The target is a MarR family winged helix-turn-helix transcriptional regulator from Methanobacterium petrolearium, and the binder is a helical miniprotein of 93 residues.

Target sequence: MNLTEGQVPCLVALSKKEQLTQDDLAKMFHIDKGTIARSIQKLEDKKLVQRVQDPVNRRRYRLSLTEKGEKIIPEILNAEKKWEDTIFKNFSPEEHSLLVEGVEALAKNSLDISKK

Starting binder: SDRFRRALRILLIIAEDVADDDDDDDDDDLVDFQEKLATKITKDPKNPYEALFDSFSDLIDFIKNNKNPKEILKAIAAFAKFVVNLARRALRQ

Here is the predicted structure of the unmutated complex.
């Protein structure tokens, strides 16, 4: 699968909720709209995500997975579970907890640095 | 409970955005950190536990000694990509 690492989060979000917009994803992840738009454009170029424009919806469009996008979701989730299990195989519960907490703090601080 | 994966996904989105900043003027400390990551990925793919822990420790040391926000984001982006690459190599065995 030739997905970039930044494309997976949007795919997973779209698999769990219908009728999301790019603005919804930006709010969901607390990330700049431009960053989300670039990720979505790459997914659309790979034909994994499609835009559906509603004539009633005031110039907004909604994002959905294509059939190709829907079929890869189980593979992505299974691959993530396998590599997480592999990486943490020899971690004690304390080491695992410290790393998870550290990475969560990095994510929070990185969002602050990126200035929304 | 997918705490680690959820946090990593956020870092990966940020990493993709930082990739637009093609800066040849990167600090020597950032370049050194990135080279340490590259060495770990090629040196011992069958022990991802040590590589991951060492890389996290190196990242924390970099953050403590560097106050430039853009350099910190680049280091974090490099770490997030390293974790994914480490996992991919481990699974290919």
């Amino acid at each position: 699968m030739n997905l970039t690492e930044g494309q997976v989060p949007c795919l997973v979000a779209l698999s769990k909720k219908e009728q999301l917009t790019q603005d919804d994803l930006a709010k969901m992840f607390h990330i700049d709209k431009g960053t989300i738009a670039r990720s979505i454009q790459k997914l659309e170029d790979k034909k994994l995500v499609q835009r559906v424009q509603d004539p009633v919806n005031r110039r907004r469009y909604r994002l959905s997975l294509t059939e190709k996008g829907e079929k890869i979701i189980p593979e992505i989730l299974n691959a993530e579970k396998k590599w997480e299990d592999t990486i943490f195989k020899n971690f004690s519960p304390e080491e695992h907890s410290l790393l998870v907490e550290g990475v969560e703090a990095l994510a929070k601080n990185s969002l602050d640095i990126s200035k929304k | 409970s997918d705490r680690f994966r959820r946090a990593l996904r956020i870092l990966l989105i940020i990493a993709e955005d930082v990739a637009d900043d093609d800066d040849d003027d990167d600090d020597d400390d950032l370049v050194d950190f990135q080279e340490k990551l590259a060495t770990k990925i090629t040196k011992d793919p069958k022990n991802p536990y040590e590589a991951l822990f060492d890389s996290f420790s190196d990242l924390i040391d970099f953050i403590k000694n560097n106050k430039n926000p853009k350099e910190i984001l680049k280091a974090i982006a490099a770490f997030a990509k390293f974790v994914v690459n480490l996992a991919r190599r481990a699974l290919r065995q």

The site is mostly helical. The target offers a hydrophobic stretch running from W83 through F88, L99, V103 and L106 to L111, bordered by glutamates, and a second patch around P9, F29 and I31, with the basic R38 and K42 nearby. The binder meets these with helices 1, 3 and 4. Nothing here has been measured: every structure and outcome is a prediction. Each variant is compared with the template, the best design up to that point.

## Variant 1: R3K

In binder helix 1, R3 lies against target V100 and E104 and forms a salt bridge with the latter. With lysine there, predicted affinity is essentially unchanged, and the template stays. The variant's pose is too uncertain to describe, but keeping a long, positive side chain beside E104 may be enough.

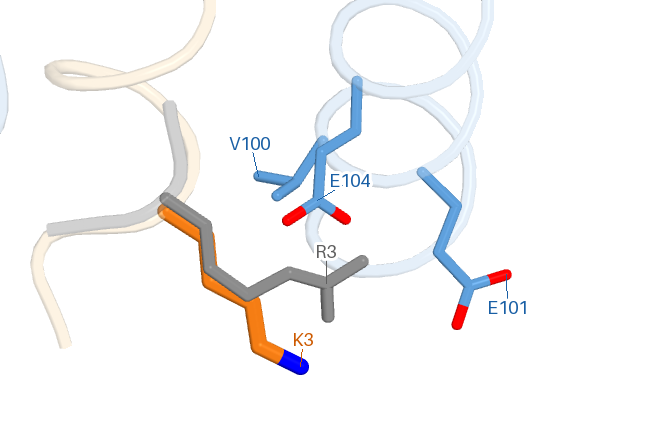
R3K near target V100, E101 and E104, with the old side chain gray, the new one orange and target residues blue. These views use one predicted model apiece and draw its polar contacts as dashes; the discussion ignores those that don't recur across predictions.

## Variant 2: F4L

The binder's F4, in helix 1, sits among target W83, F88, L99, V100 and V103. The leucine variant is predicted to bind more weakly and is set aside. It has no reliable pose, though a smaller side chain would plausibly underfill this broad hydrophobic pocket.

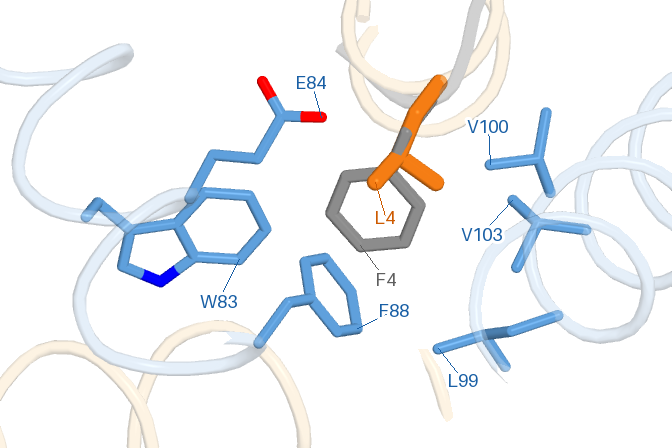
F4L among target W83, F88, L99, V100 and V103.

## Variant 3: R3F

Phenylalanine now replaces binder R3, the neighbor of target V100 and charge partner of E104. Predicted affinity falls, so arginine stays. The new contacts cannot be placed with confidence. Since lysine is tolerated, the likely problem is losing the positive charge at an acidic edge.

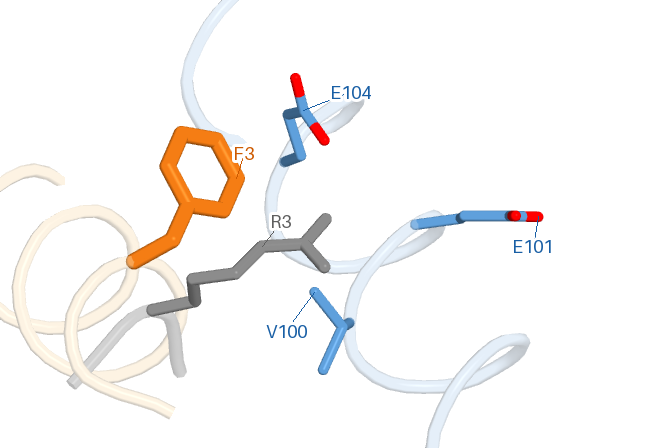
R3F beside target V100, E101 and E104.

## Variant 4: L11W

L11, in binder helix 1, rests against target L106 and A107. With tryptophan the modelled interface deteriorates, and the mutation is dropped. No dependable pose emerges; an indole may simply be too bulky where the helices run close together.

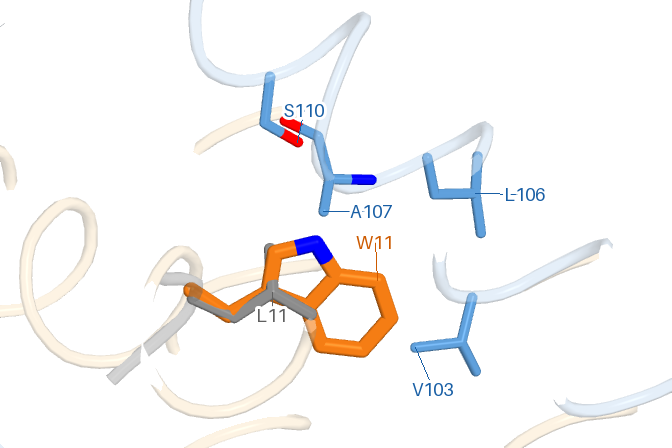
L11W facing target V103, L106, A107 and S110.

## Variant 5: A7M/P48R

Binder A7, in helix 1, contacts target V103 and E104, while P48, in helix 3, only grazes target T86 and I87. The pair is predicted to bind more weakly, and neither is kept. Methionine could crowd a space suited to alanine, or replacing proline could disturb helix 3. With an uncertain pose and no single mutants, I cannot separate these.

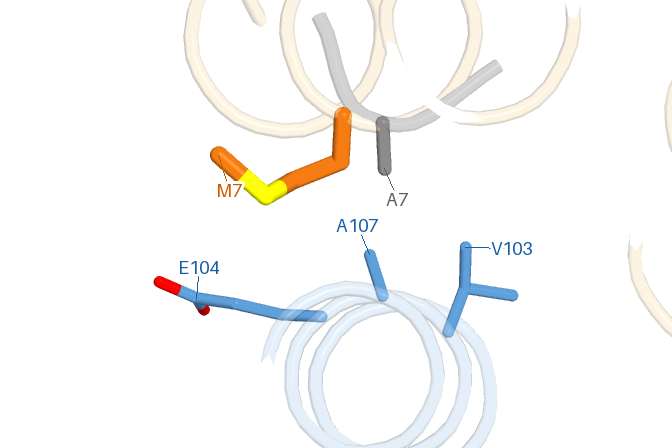
A7M against target V103, E104 and A107.

## Variant 6: F56E

From binder helix 3, F56 covers target L99, G102 and L106. Predicted affinity falls with glutamate, leaving the template as it is. The pose is unreliable, but the chemistry suggests a reason: a carboxylate replaces a ring on a nonpolar surface, where it would be costly to bury.

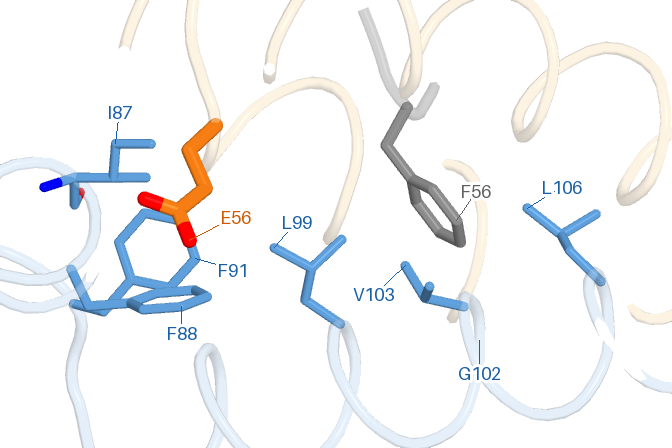
F56E, with the variant laid onto the earlier design's pose, near target L99, G102, V103 and L106.

## Variant 7: F79W

F79, in binder helix 4, makes only glancing contact with target V103. Tryptophan leaves the modelled interface about as good as before and is not adopted. The larger ring does settle against V103, but binder A87 loses target I87, so gain and loss may cancel.

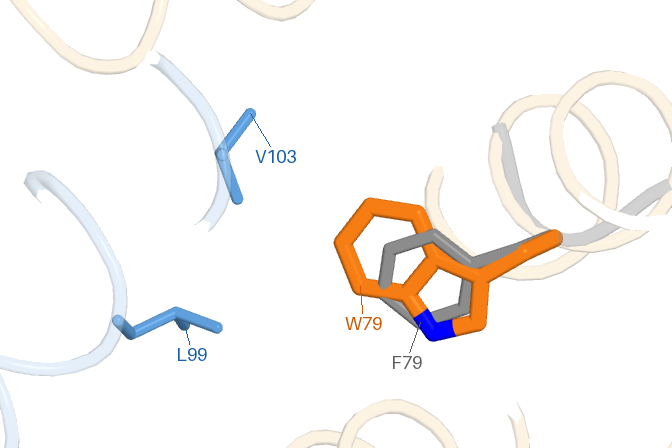
F79W near target L99 and V103.

## Variant 8: I14L

Binder I14, in helix 1, touches target S110 and L111. The leucine variant is predicted to bind about as tightly, and isoleucine remains. The pose is uncertain, although little change is reasonable for a swap that preserves size and hydrophobicity.

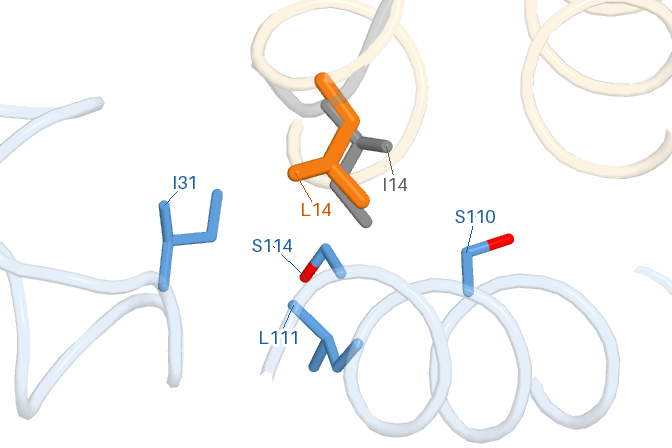
I14L among target I31, S110, L111 and S114.

## Variant 9: F4V/I13L

Both mutations lie in binder helix 1: F4 fills the pocket between target W83 and V103, and I13 contacts target P9, F29 and I31. The modelled interface deteriorates, and both are discarded. There is no trustworthy pose to inspect. Shrinking F4 is the natural suspect, given F4L, but I13L may also contribute.

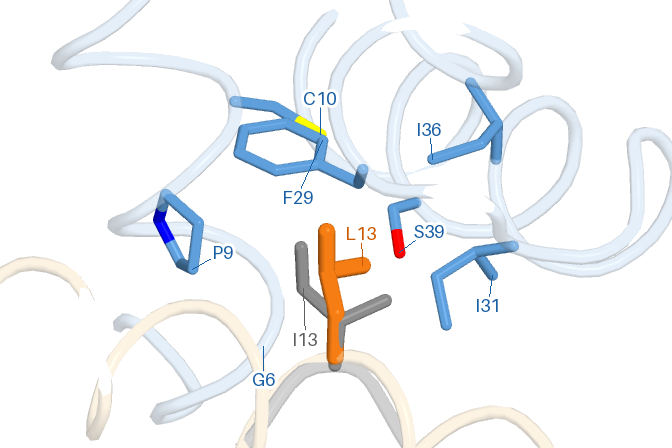
I13L near target P9, F29 and I31.

## Variant 10: R9N

R9, in binder helix 1, leans on target P9 and forms a salt bridge with target E80. With asparagine, predicted affinity rises, and this becomes the template.

N9 keeps the P9 contact and gives up the bridge. Elsewhere, binder E16 gains a hydrogen bond to target Q7, binder F79 reaches target L106 and binder L91 meets target T86, while binder F56 loses target L99. Perhaps the shorter side chain lets the helices seat better, outweighing the lost charge pair.

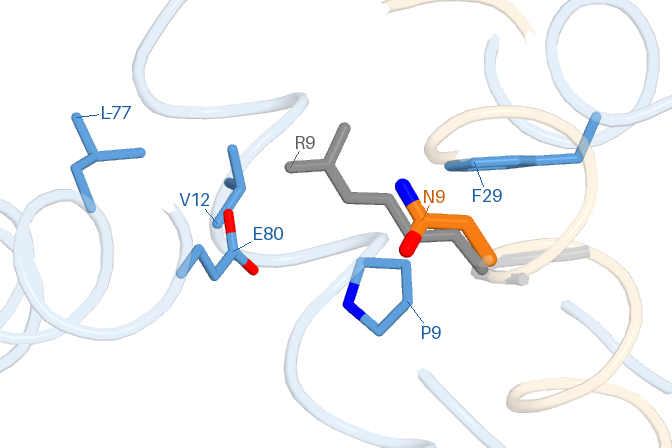
R9N near target P9, F29 and E80.

## Variant 11: L59N

Binder L59, in helix 3, lies against target L106. Asparagine here is predicted to bind more weakly and is not retained. N59 scarcely reaches L106, and binder L91 loses target T86. A short polar amide is probably a poor cover for the target's leucine.

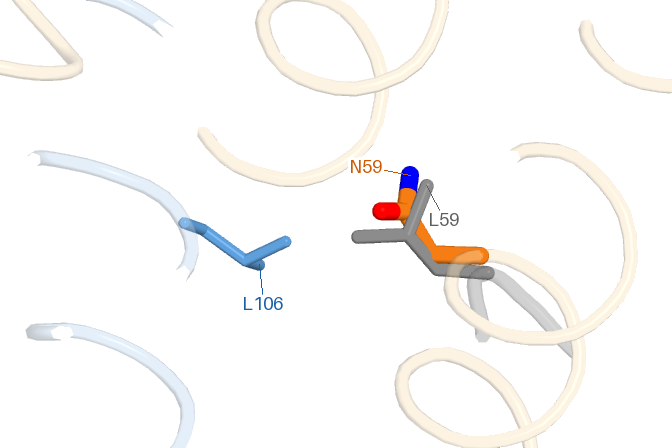
L59N opposite target L106.

## Variant 12: L12R/D17E

In binder helix 1, L12 touches target E5, and D17 hydrogen-bonds to target T35 and pairs with target R38. Together the mutations make predicted affinity fall, so the template stands.

R12 contacts target V8 and forms a salt bridge with E5; E17 keeps the R38 bridge but loses the hydrogen bond. Binder R5 loses its packing against target E80 and W83 and approaches the like-charged target K16. Binder E16 trades its bond to target Q7 for one to the G6 backbone. These disturbances may outweigh the new bridge, though neither mutation is tested alone.

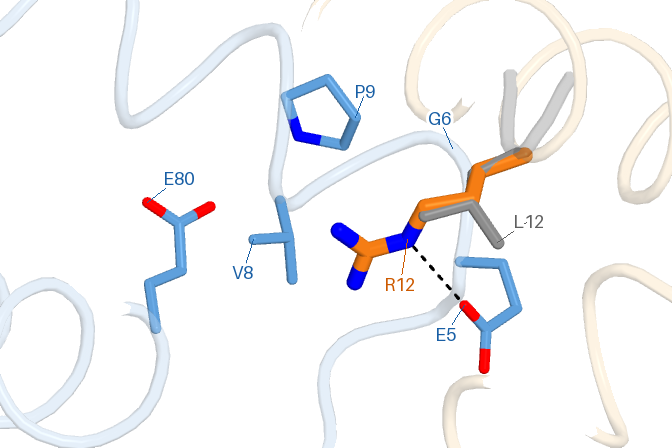
L12R near target E5, V8 and P9.

## Variant 13: F56Y

In the current template, binder F56 covers target G102 and L106. The modelled interface improves with tyrosine, which is carried forward.

Y56 keeps the same partners, and nearby binder F53 now meets target L98 and L99. Glycine leaves a flat opening on a helix that suits a ring, consistent with the result for glutamate. The hydroxyl has no evident target partner, so the benefit may come from a small adjustment of helix 3.

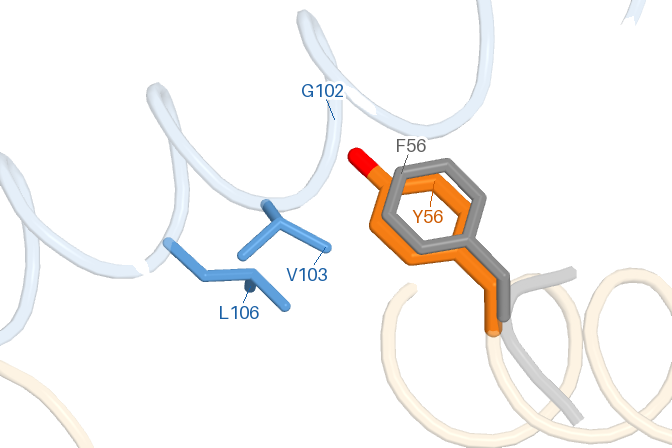
F56Y over target G102, V103 and L106.

## Variant 14: F4V/Y49N

Binder F4 occupies its hydrophobic pocket, while Y49, in helix 3, lies against target F91 and hydrogen-bonds to target E95. Predicted affinity falls sharply, and neither mutation is kept.

V4 retains target F88 and V100 but loses W83, L99 and V103. N49 keeps F91 and bonds to the target's N90 backbone, but lets go of E95. Binder L52 also shifts from target I87 to L99. An underfilled pocket fits every variant that shrinks F4, although losing E95 could add to the cost.

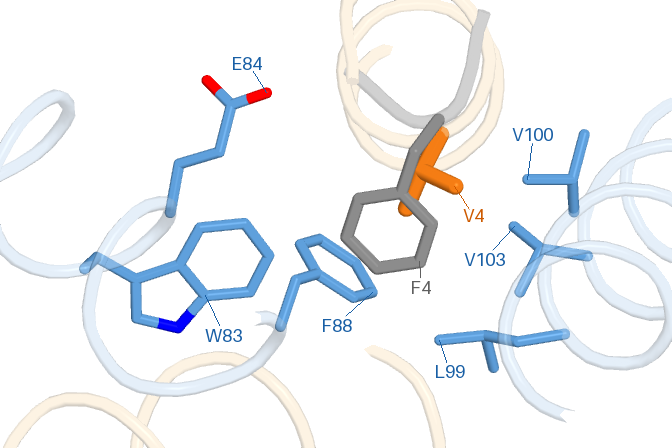
F4V among target W83, F88, L99, V100 and V103.

## Variant 15: D21H/Y49K

D21, in binder helix 1, has no persistent target contact; binder Y49 again starts against target F91 and E95. This variant is predicted to bind far more tightly and becomes the template.

H21 lies against target R38. K49 contacts F91, hydrogen-bonds to the N90 backbone and forms a salt bridge with E95, and binder F53 gains F91 too. Asparagine made that backbone bond as well, so lysine's distinction is probably its reach and charge. How the gain divides between H21 and K49 is unknown.

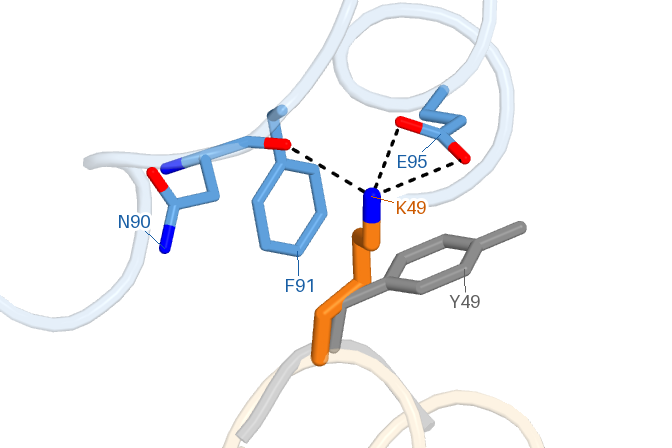
Y49K beside target N90, F91 and E95.

## Variant 16: I10Q/E16R

In binder helix 1, I10 contacts target F29, I31, A107 and L111. Binder E16 hydrogen-bonds to target T4 and Q7, touches G6 and pairs with K42. The modelled interface deteriorates, and both mutations are dropped.

Q10 bonds to the F29 backbone but loses I31. R16 gives up T4, Q7 and K42 for a salt bridge with target E5, and binder D17 loses its bridge to target R38. A polar group in a hydrophobic cluster and a positive charge near basic residues are both plausible costs.

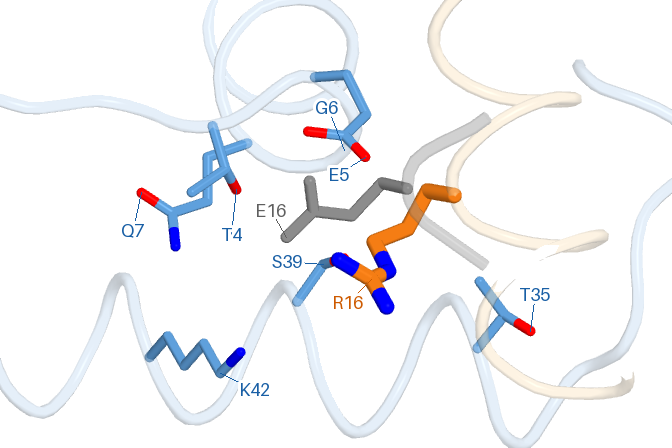
E16R near target T4, E5, Q7, T35 and K42.

## Variant 17: E16A/L59I

Here alanine replaces binder E16, the partner of target T4, Q7 and K42, and isoleucine replaces binder L59, which touches target L106. Predicted affinity holds roughly level, and the template is unchanged.

A16 merely brushes target G6 and K42, while I59 keeps L106. Binder L52 gains target F91 and binder F4 loses target L99. Unless I59 compensates, the polar network of E16 is worth less than it looks, perhaps because water satisfies those groups nearly as well.

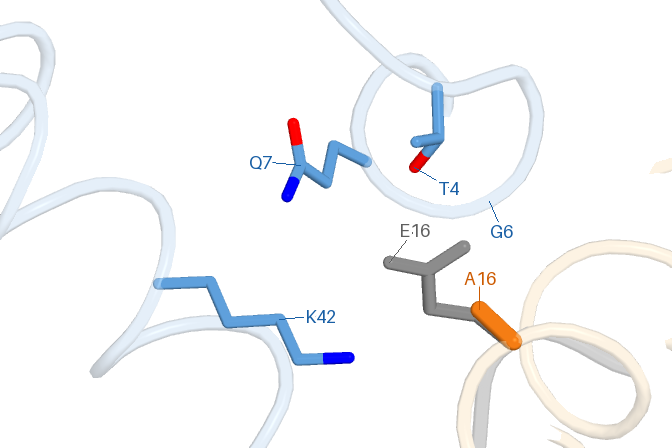
E16A near target T4, G6, Q7 and K42.

## Variant 18: I14L/A87G

Binder I14 now touches target I31, S110 and L111, and A87, in binder helix 4, contacts target W83 and I87. Predicted affinity rises, and both mutations are kept.

L14 has the same partners as isoleucine. G87 makes only light contact, but binder V84 gains a backbone hydrogen bond to target W83, so removing the methyl may let helix 4 approach the indole. I14L alone was neutral, which points toward A87G, but that was on an earlier template and the credit stays uncertain.

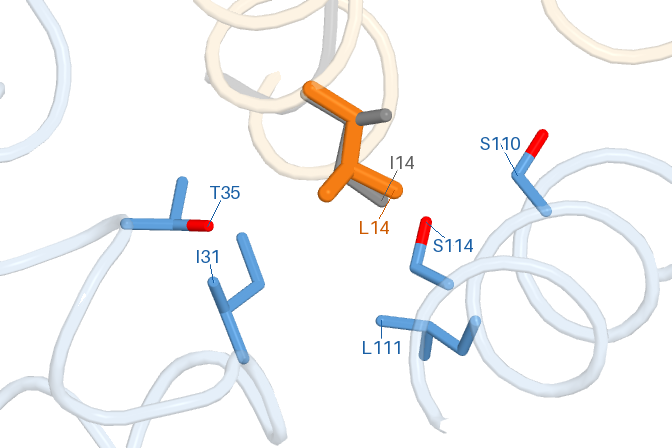
I14L among target I31, T35, S110, L111 and S114.

## The resulting design

The best design carries R9N/I14L/D21H/Y49K/F56Y/A87G. It is predicted to bind far more tightly than the starting binder, and its interface is modelled with confidence.

Final binder: SDRFRRALNILLILAEDVADHDDDDDDDDLVDFQEKLATKITKDPKNPKEALFDSYSDLIDFIKNNKNPKEILKAIAAFAKFVVNLGRRALRQ

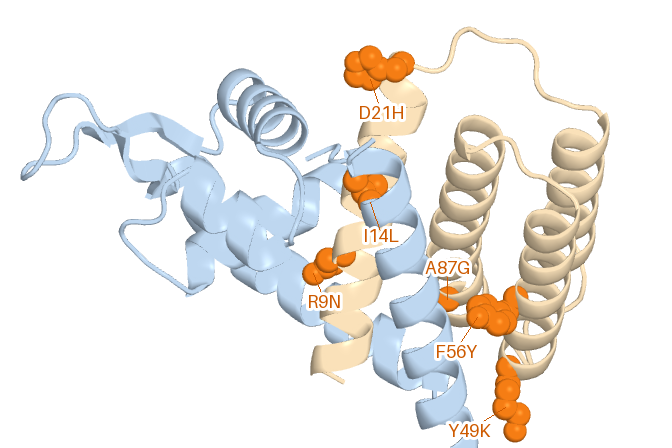
The whole final complex, with the target pale blue, the binder pale orange and side chains that differ from the start as orange spheres.

## What this target wants

The predictions favor a well-fitted hydrophobic core. Binder position 4 does best with phenylalanine in the pocket formed by target W83, F88, L99, V100 and V103. Target L106 is best served by leucine at binder 11, an aromatic ring at 56, preferably tyrosine, and an aliphatic residue at 59. Aliphatic side chains at binder 10, 13 and 14 cover target F29, I31 and L111. Small residues at binder 7 and 87 appear suitable, although both were changed only in pairs.

At the rim, the predictions favor a positive residue at binder 3 for target E104. They also favor lysine at 49, facing target F91 and E95, together with histidine at 21 against target R38. Asparagine is preferred to arginine at binder 9, and the glutamate at 16 may be dispensable.

The changes to avoid are shrinking F4, enlarging L11, putting a carboxylate at 56 or an amide at 59, and replacing the charge at 3 with a ring. Adding a salt bridge is no guarantee either: both variants that bring a new arginine to target E5 are predicted to bind more weakly.